Client: The target is a DUF3293 domain-containing protein from Lysobacter.

Target sequence: MSDHGTHEDATQDDPIELARAFARARYCVEFGETTIELGVGELAAEVEARVPASTYGFITAWNPDAESQPTRDNAASDDALAARLAALGVDARRTWAQAPDGEYREAGWLVAGLDADRADALGREFDQAGILAWLAGEPVRLHMLMPRPPGADLPHVDWIE

Starting binder: SKLPERQYKAFTKRFAELKKASAAAADEDDEEGVLTESELFFLYMQQGRLYMRWRKAKEAEQQ

In silico complex, binder last:
Amino acid sequence: MSDHGTHEDATQDDPIELARAFARARYCVEFGETTIELGVGELAAEVEARVPASTYGFITAWNPDAESQPTRDNAASDDALAARLAALGVDARRTWAQAPDGEYREAGWLVAGLDADRADALGREFDQAGILAWLAGEPVRLHMLMPRPPGADLPHVDWIE
Amino acid sequence: SKLPERQYKAFTKRFAELKKASAAAADEDDEEGVLTESELFFLYMQQGRLYMRWRKAKEAEQQ
């Protein structure tokens, strides 16, 4: 009765591990020479003081095909996201997301004044499985842009769809 | 419409094989064979993006 098809069925079951990876990543925002770090489940008081708004998003446009032409493809995707944000007229600041040891840095954007629904839609447009989104004065939340998997019980994670 | 599915599934299969090899290396005290936390971060991020691309392609087909 053992079912070795579990791995094939579990390709959709990796979302919890993906969310854990997002939650353990290090996120930061650049303000000139100053870099302010953010964390899932933490208040972002220093960022909010520098860029006052009611709502915030943290979005990357990193390209999954980066292995073939990583520098060019990621720069093009980041430019496209920046152009979308400029067209929306929102305050956007340079961000980085990276592995816990600081490797694999991905450029992105802090977006102030864009409501969570629109931030989610933008993340989907750029093929991102997750973004950060939060209300001023409240802890940073992780929005996983996929259905909630059975057994998901991660703090400060919302499953959007 | 089939390319995003193939990319996701191929990546996922390779990633599963890498995770299995990493666990075996850890069990044998082979530090160089173990995926680092940073490598896992990168691989999960890429898997997630390929999943979203596939899902978006599937949704487009249903319209």
């Amino acid at each position: 009765m053992s079912d070795h098809g579990t791995h094939e069925d579990a390709t959709q079951d990796d979302p919890i591990e993906l969310a854990r990876a997002f939650a353990r990543a290090r996120y930061c925002v650049e303000f000139g020479e100053t870099t302010i770090e953010l964390g899932v489940g933490e208040l972002a008081a220093e960022v909010e003081a520098r860029v006052p708004a009611s709502t915030y998003g943290f979005i990357t446009a990193w390209n999954p095909d980066a292995e073939s032409q990583p520098t060019r493809d990621n720069a093009a995707s980041d430019d496209a996201l920046a152009a979308r944000l400029a067209a929306l007229g929102v305050d956007a600041r340079r961000t980085w997301a990276q592995a816990p040891d600081g490797e694999y840095r991905e450029a992105g954007w802090l977006v102030a004044g864009l409501d969570a629904d629109r931030a989610d839609a933008l993340g989907r447009e750029f093929d991102q499985a997750g973004i950060l989104a939060w209300l001023a004065g409240e802890p940073v939340r992780l929005h996983m842009l996929m259905p909630r998997p059975p057994g998901a019980d991660l703090p400060h994670v919302d499953w959007i769809e | 419409s089939k390319l995003p599915e193939r990319q996701y599934k191929a990546f996922t299969k390779r990633f599963a094989e890498l995770k299995k090899a990493s666990a075996a290396a850890a069990d044998e005290d082979d530090e160089e064979g173990v995926l680092t936390e940073s490598e896992l971060f990168f691989l999960y991020m890429q898997q997630g993006r390929l999943y979203m691309r596939w899902r978006k392609a599937k949704e487009a087909e249903q319209q």

Consultant: Every structure and effect discussed here is a prediction, and none rests on measured binding.

Client: The first trial is Thr12Asn/Ala16Ser, in the binder's first helix. Neither original residue has a steady hold on the target. What happens?

Consultant: The pair is predicted to improve binding and becomes the incumbent. Asn12 hydrogen-bonds to target Asp13, while Ser16 makes no lasting contact. Binder Tyr8 and Gln47 also gain hydrogen bonds to the target's Gln12–Asp13 stretch. Better polar pairing there may help, though neither change can be credited alone.

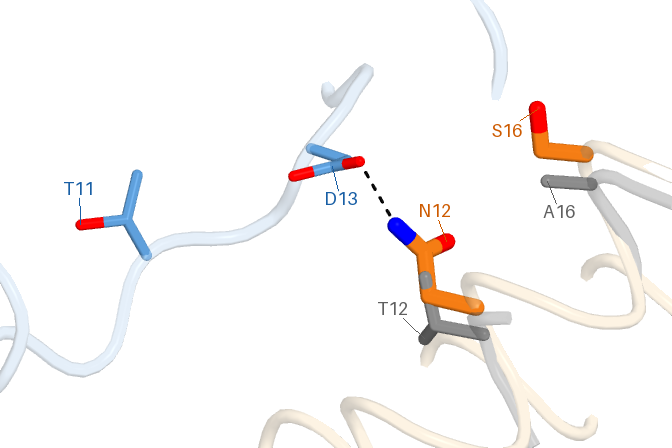
Thr12Asn/Ala16Ser near target Thr11 and Asp13, with old side chains in gray, new ones in orange and target residues in blue. Each close-up shows one of several predicted models, with close polar atoms joined by dashes; the text follows the consensus of the predictions, so the two can differ.

Client: What about Lys58Leu, in the second helix? The lysine lies against target Glu8 and hydrogen-bonds to its backbone.

Consultant: Predicted binding is about the same, so the incumbent stays. Leucine has no steady partner, which suggests the lysine's link is dispensable.

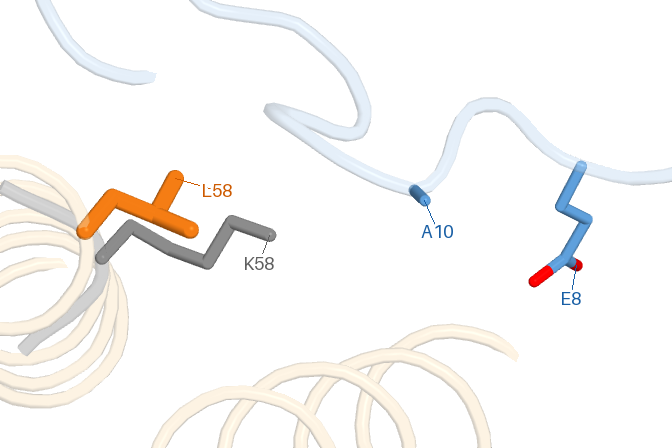
Lys58Leu, with target Glu8 and Ala10.

Client: And Glu5Asp/Tyr8Val? Binder Glu5 has no regular contact, while Tyr8 hydrogen-bonds to target Gln12 and the backbone of Asp13.

Consultant: Together they are predicted to impair binding greatly. Neither replacement engages the target, and binder Tyr51 loses its contact with target Ala10. Valine lacks tyrosine's reach and hydroxyl, a plausible cause, but Asp5 may share the blame.

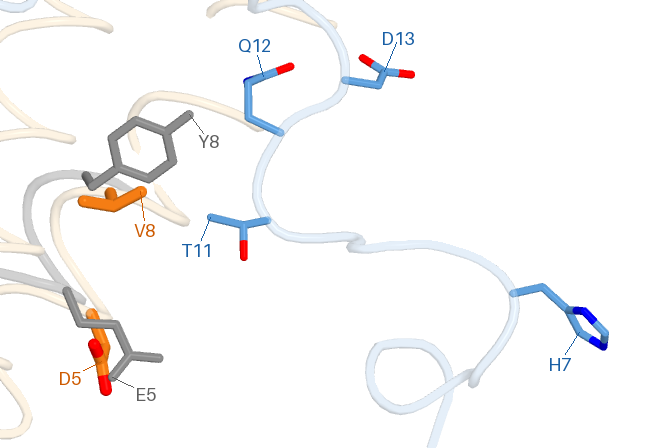
Tyr8Val/Glu5Asp, with target His7, Thr11, Gln12 and Asp13.

Client: How does Arg55Glu fare? This second-helix arginine donates a hydrogen bond to the backbone of target Leu145.

Consultant: The charge reversal is predicted to impair binding. Glutamate cannot donate that bond and only grazes target Ala10. A negative charge may also be unwelcome against so acidic a target.

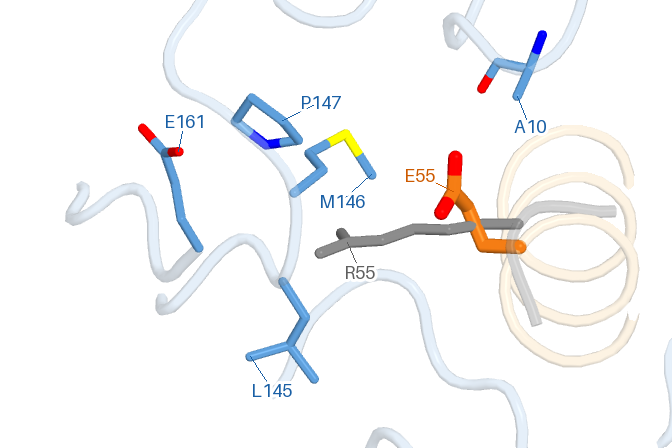
Arg55Glu, with target Ala10, Leu145, Met146, Pro147 and Glu161.

Client: Take Arg49Lys, midway along that helix. The arginine rests on target Trp62 and Pro64, hydrogen-bonds to Gln128 and the Trp62 backbone, and forms a salt bridge with Glu106.

Consultant: Binding is predicted to hold steady, and arginine stays. Lysine misses target Gln128 but keeps the other interactions and adds contact with Asn63. Another long, positive side chain can evidently do much the same job.

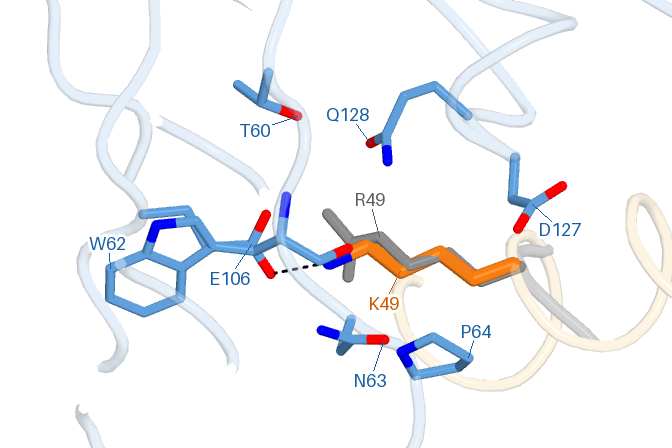
Arg49Lys, with target Thr60, Trp62, Asn63, Pro64, Glu106, Asp127 and Gln128.

Client: What does Tyr51Asp do? The binder's tyrosine lies across target Ala10, Thr11, Gln12 and Met146.

Consultant: It is predicted to impair binding. Aspartate only brushes target Met146, and binder Tyr8 and Gln47 lose hydrogen bonds to the Gln12–Asp13 stretch. The broad ring probably covers a surface that a short, charged side chain cannot.

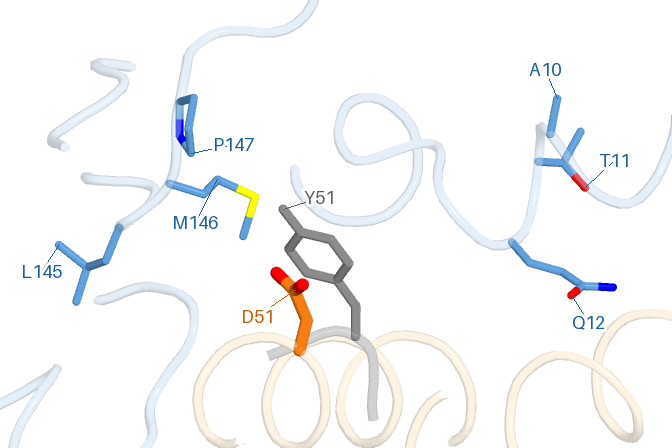
Tyr51Asp, with target Ala10, Thr11, Gln12, Leu145, Met146 and Pro147.

Client: Next is Phe42Pro, early in the second helix, where phenylalanine leans on target Tyr104.

Consultant: This is predicted to improve binding, and it joins the incumbent. Proline still meets target Tyr104. Binder Glu37 and Ser38 gain contacts with target Asp101, and Lys19 forms a salt bridge with target Glu17, although Tyr8 loses its hydrogen bonds. Proline often disrupts helices but is better tolerated near their start, and its compact ring may let this end settle against the target loop.

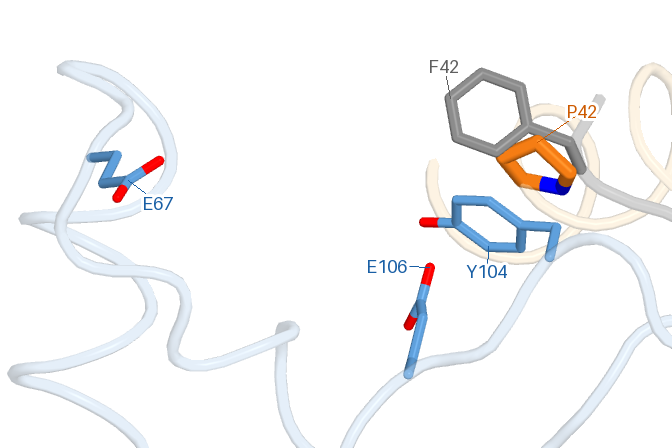
Phe42Pro, with target Glu67, Tyr104 and Glu106.

Client: How about Arg49Tyr? In this incumbent, the arginine touches target Trp62 and pairs with Glu106.

Consultant: The prediction shows no real difference, so it is not kept. Tyrosine lies against target Asn63 and Asp127 instead, and binder Arg53 loses its salt bridge to that aspartate. Position 49 apparently can do without a positive charge, perhaps because new packing compensates.

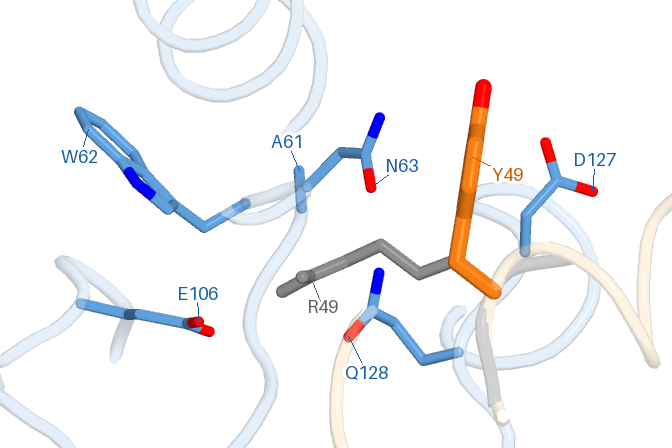
Arg49Tyr, with target Ala61, Trp62, Asn63, Glu106, Asp127 and Gln128.

Client: Consider Lys9Asn/Ser38Val. Binder Lys9 has no steady partner. Ser38, near the start of the second helix, hydrogen-bonds to target Asp101 and the backbone of Glu103 and Tyr104.

Consultant: The combination is predicted to impair binding. Asn9 skims target Ala10 and Thr11, while Val38 touches Asp101 and Glu103 without hydrogen bonding. Losing serine's hydroxyl in that polar loop is the likelier cause, though the trial does not separate the changes.

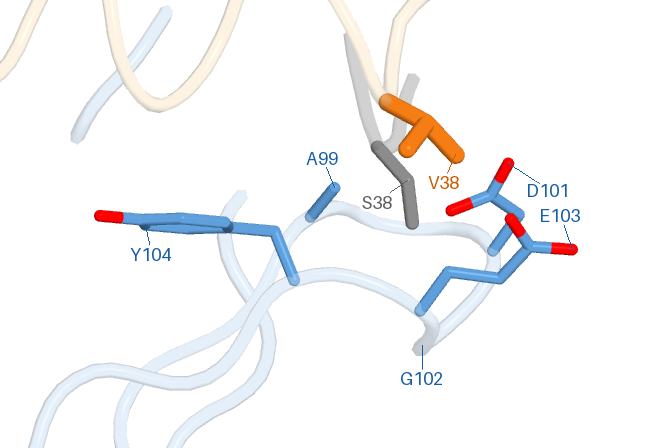
Ser38Val, with target Ala99, Asp101, Gly102, Glu103 and Tyr104.

Client: And Gln46Arg? That second-helix glutamine has no consistent target contact in the incumbent.

Consultant: Predicted binding hardly moves, and the incumbent stands. Arginine forms a salt bridge with target Glu67 and a hydrogen bond to the Pro64 backbone. The cost of shedding water and immobilizing a flexible side chain may cancel those gains.

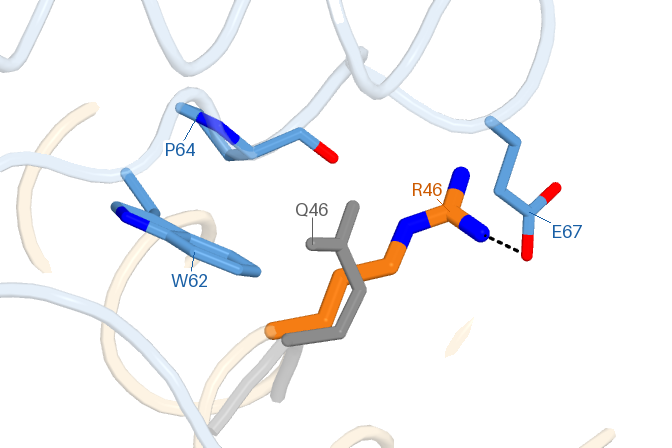
Gln46Arg, with target Trp62, Pro64 and Glu67.

Client: What of Arg53His, farther along the helix? The arginine makes a salt bridge with target Asp127.

Consultant: It is predicted to leave binding much as it was. Histidine scarcely reaches target Asp127, and binder Arg49 loses its pairing with target Glu106. Neither bridge seems decisive, but the change earns no place.

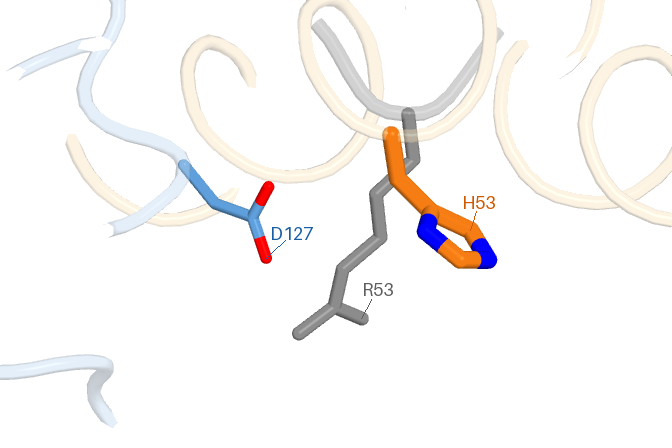
Arg53His, with target Asp127.

Client: Back in the first helix, what about Tyr8Asp? The tyrosine now only grazes target Thr11.

Consultant: This change is predicted to impair binding. Aspartate finds no steady partner, and so small a loss of contact does not explain the result. Negative charge near the target's acidic N-terminal stretch could matter, or the ring may support the binder's own structure.

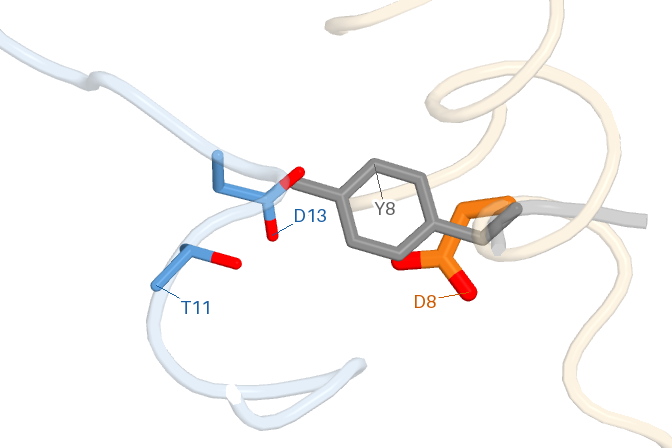
Tyr8Asp, with target Thr11 and Asp13.

Client: How does Arg53Gln compare, again at the arginine paired with target Asp127?

Consultant: No appreciable shift in binding is predicted, so arginine remains. Glutamine rests against target Asp127 without a salt bridge. Together with the histidine result, this suggests the charge is optional.

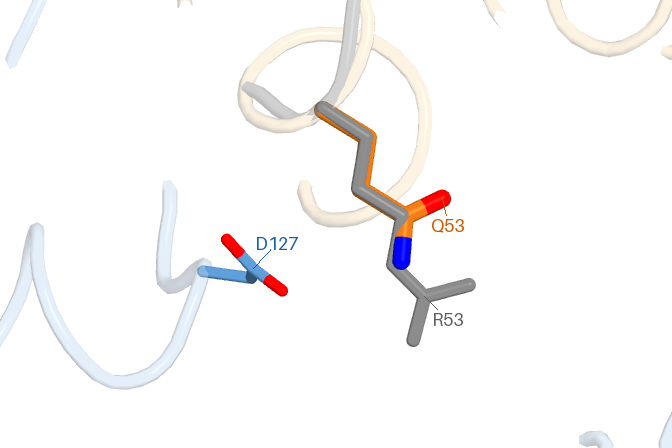
Arg53Gln, with target Asp127.

Client: Now Gln7Arg, at a first-helix position with no lasting target contact.

Consultant: The arginine is predicted to improve binding and is carried forward into a new incumbent. It forms a salt bridge with target Asp65, while binder Arg53 gains hydrogen bonds to Asn63 and the Pro64 backbone in the same target loop. The long, positive side chain probably gives the first helix an extra anchor.

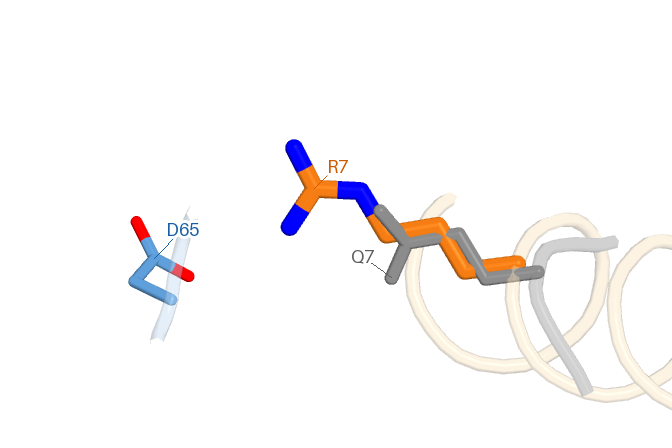
Gln7Arg, with target Asp65.

Client: What about Lys9Glu/Arg55Gln? Binder Lys9 is still unengaged. Arg55 hydrogen-bonds to the backbone of target Leu145 but sits near the like-charged Arg124.

Consultant: Binding is predicted to stay about level, and the pair is not adopted. Neither new residue holds a steady contact. Losing the hydrogen bond may be offset by relieving the repulsion. That hints that the earlier trouble with Glu55 came from its negative charge, though the accompanying change clouds the comparison.

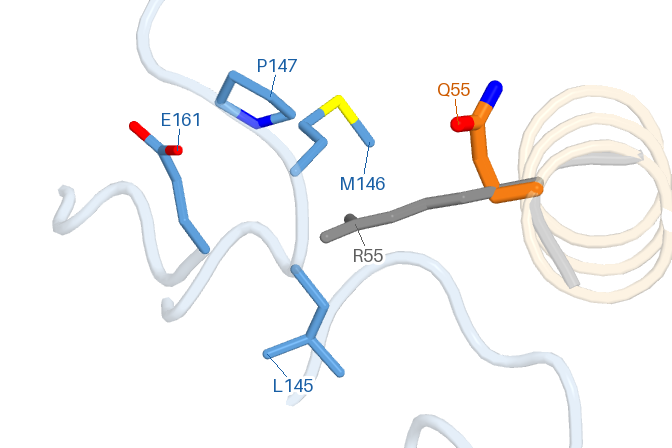
Arg55Gln, with target Leu145, Met146, Pro147 and Glu161.

Client: And Thr36Val, in the binder loop leading into the second helix? The threonine makes only glancing contact with target Asp101.

Consultant: The swap is predicted to impair binding. Valine makes no steady contact, and binder Glu37 and Ser38 lose part of their grip on target Asp101 and Glu103. Tyr8 in the binder regains its hydrogen bonds, to no net benefit. Threonine's hydroxyl may cap the helix and position its neighbours, which the similarly sized valine cannot do.

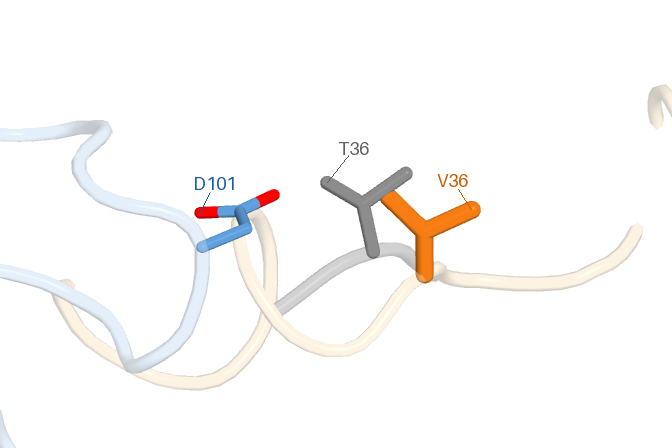
Thr36Val, with target Asp101.

Client: Take Glu37Arg/Gln47Lys, both in the second helix. Glu37 forms a salt bridge with target Arg24 and lies against Pro100 and Asp101, while Gln47 just brushes target Leu18.

Consultant: This pair is predicted to impair binding severely. Lys47 gains a salt bridge with target Asp13, but Arg37 presses against the positive Arg24, and binder Ser38 loses some of its hydrogen bonds to the target loop. Turning attraction into repulsion is a likely cause, although Lys47 may contribute.

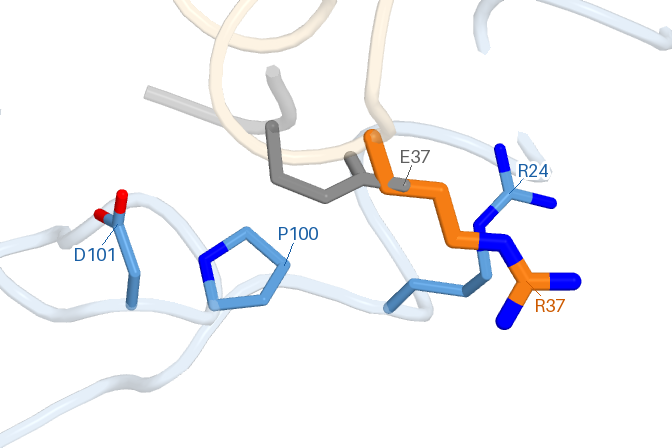
Glu37Arg, with target Arg24, Pro100 and Asp101.

Client: What does Gln47Trp do at that same light contact with target Leu18?

Consultant: It is predicted to impair binding by a wide margin. Tryptophan packs against target Asp14, Pro15 and Leu18, but the binder shifts position. Its Lys19 trades target Glu17 for Asp14, and Glu37 and Ser38 lose contacts with target Asp101. The ring seems too bulky for the existing fit.

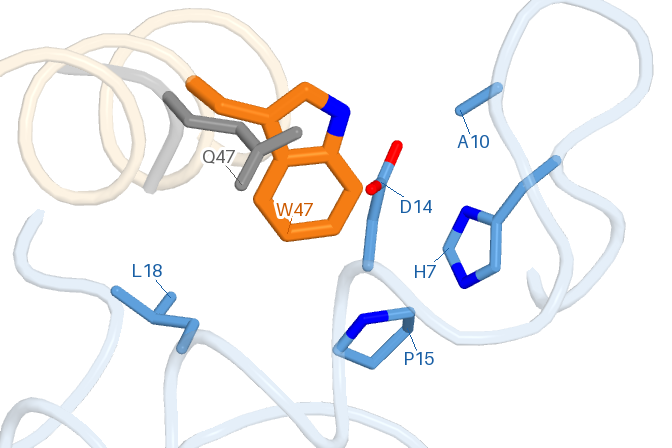
Gln47Trp, with target His7, Ala10, Asp14, Pro15 and Leu18.

Client: And Phe41Ala? This second-helix phenylalanine nestles among target Ala25, Ala97, Gln98, Ala99 and Tyr104.

Consultant: Removing the ring is predicted to impair binding sharply. Alanine reaches only target Tyr104, and binder Glu37, Met45 and Gln46 lose contacts too. The ring probably fills a largely nonpolar hollow and steadies the surrounding interface.

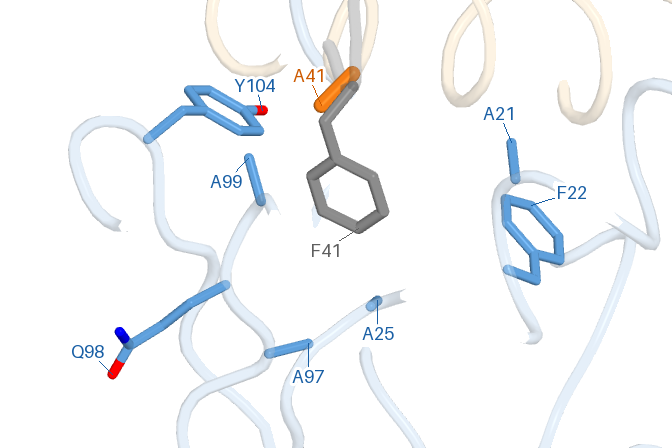
Phe41Ala, with target Ala21, Phe22, Ala25, Ala97, Gln98, Ala99 and Tyr104.

Client: Which design comes out best overall?

Consultant: The incumbent carrying Gln7Arg/Thr12Asn/Ala16Ser/Phe42Pro. It is predicted to bind far better than the starting design, and its interface is modelled with confidence.

Its sequence is: SKLPERRYKAFNKRFSELKKASAAAADEDDEEGVLTESELFPLYMQQGRLYMRWRKAKEAEQQ

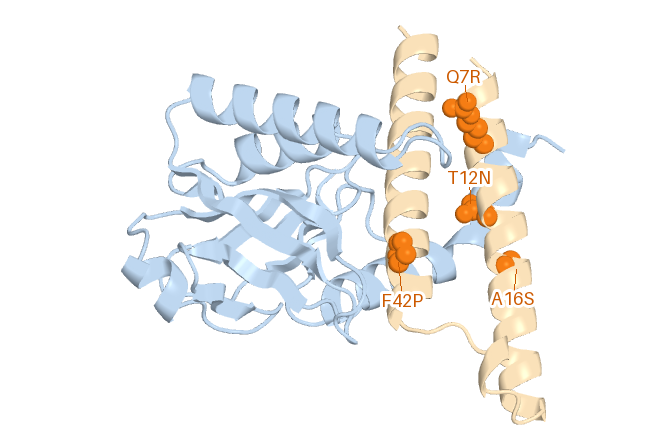
The final complex, with the target in pale blue, the binder in pale orange and side chains that differ from the start as orange spheres.

Client: So what does this target want from a binder?

Consultant: The predictions favor a second helix anchored by a large aromatic side chain at 41, between target Ala25 and Tyr104, with compact proline at 42. Just before these, they favor threonine at 36 and, on evidence from paired changes, an acid at 37 facing target Arg24 and serine at 38 bonding to the Asp101 loop. Tyrosine suits position 51, against target Met146. Binder Tyr44, Met45, Met52 and Lys56 also line the modelled interface, but no trial tests them.

In the first helix, the predictions favor arginine at 7 reaching target Asp65, tyrosine at 8, and the Asn12/Ser16 pair. Binder positions 46, 49, 53 and 58 tolerate the substitutions tried, so a salt bridge gained or lost need not alter predicted binding.

They argue against acids at binder positions 8, 51 and 55, a bulky ring at 47, valine at 36 and a small side chain at 41. They probably also disfavor valine at 38 and a positive charge at 37, where the otherwise acidic target presents an arginine.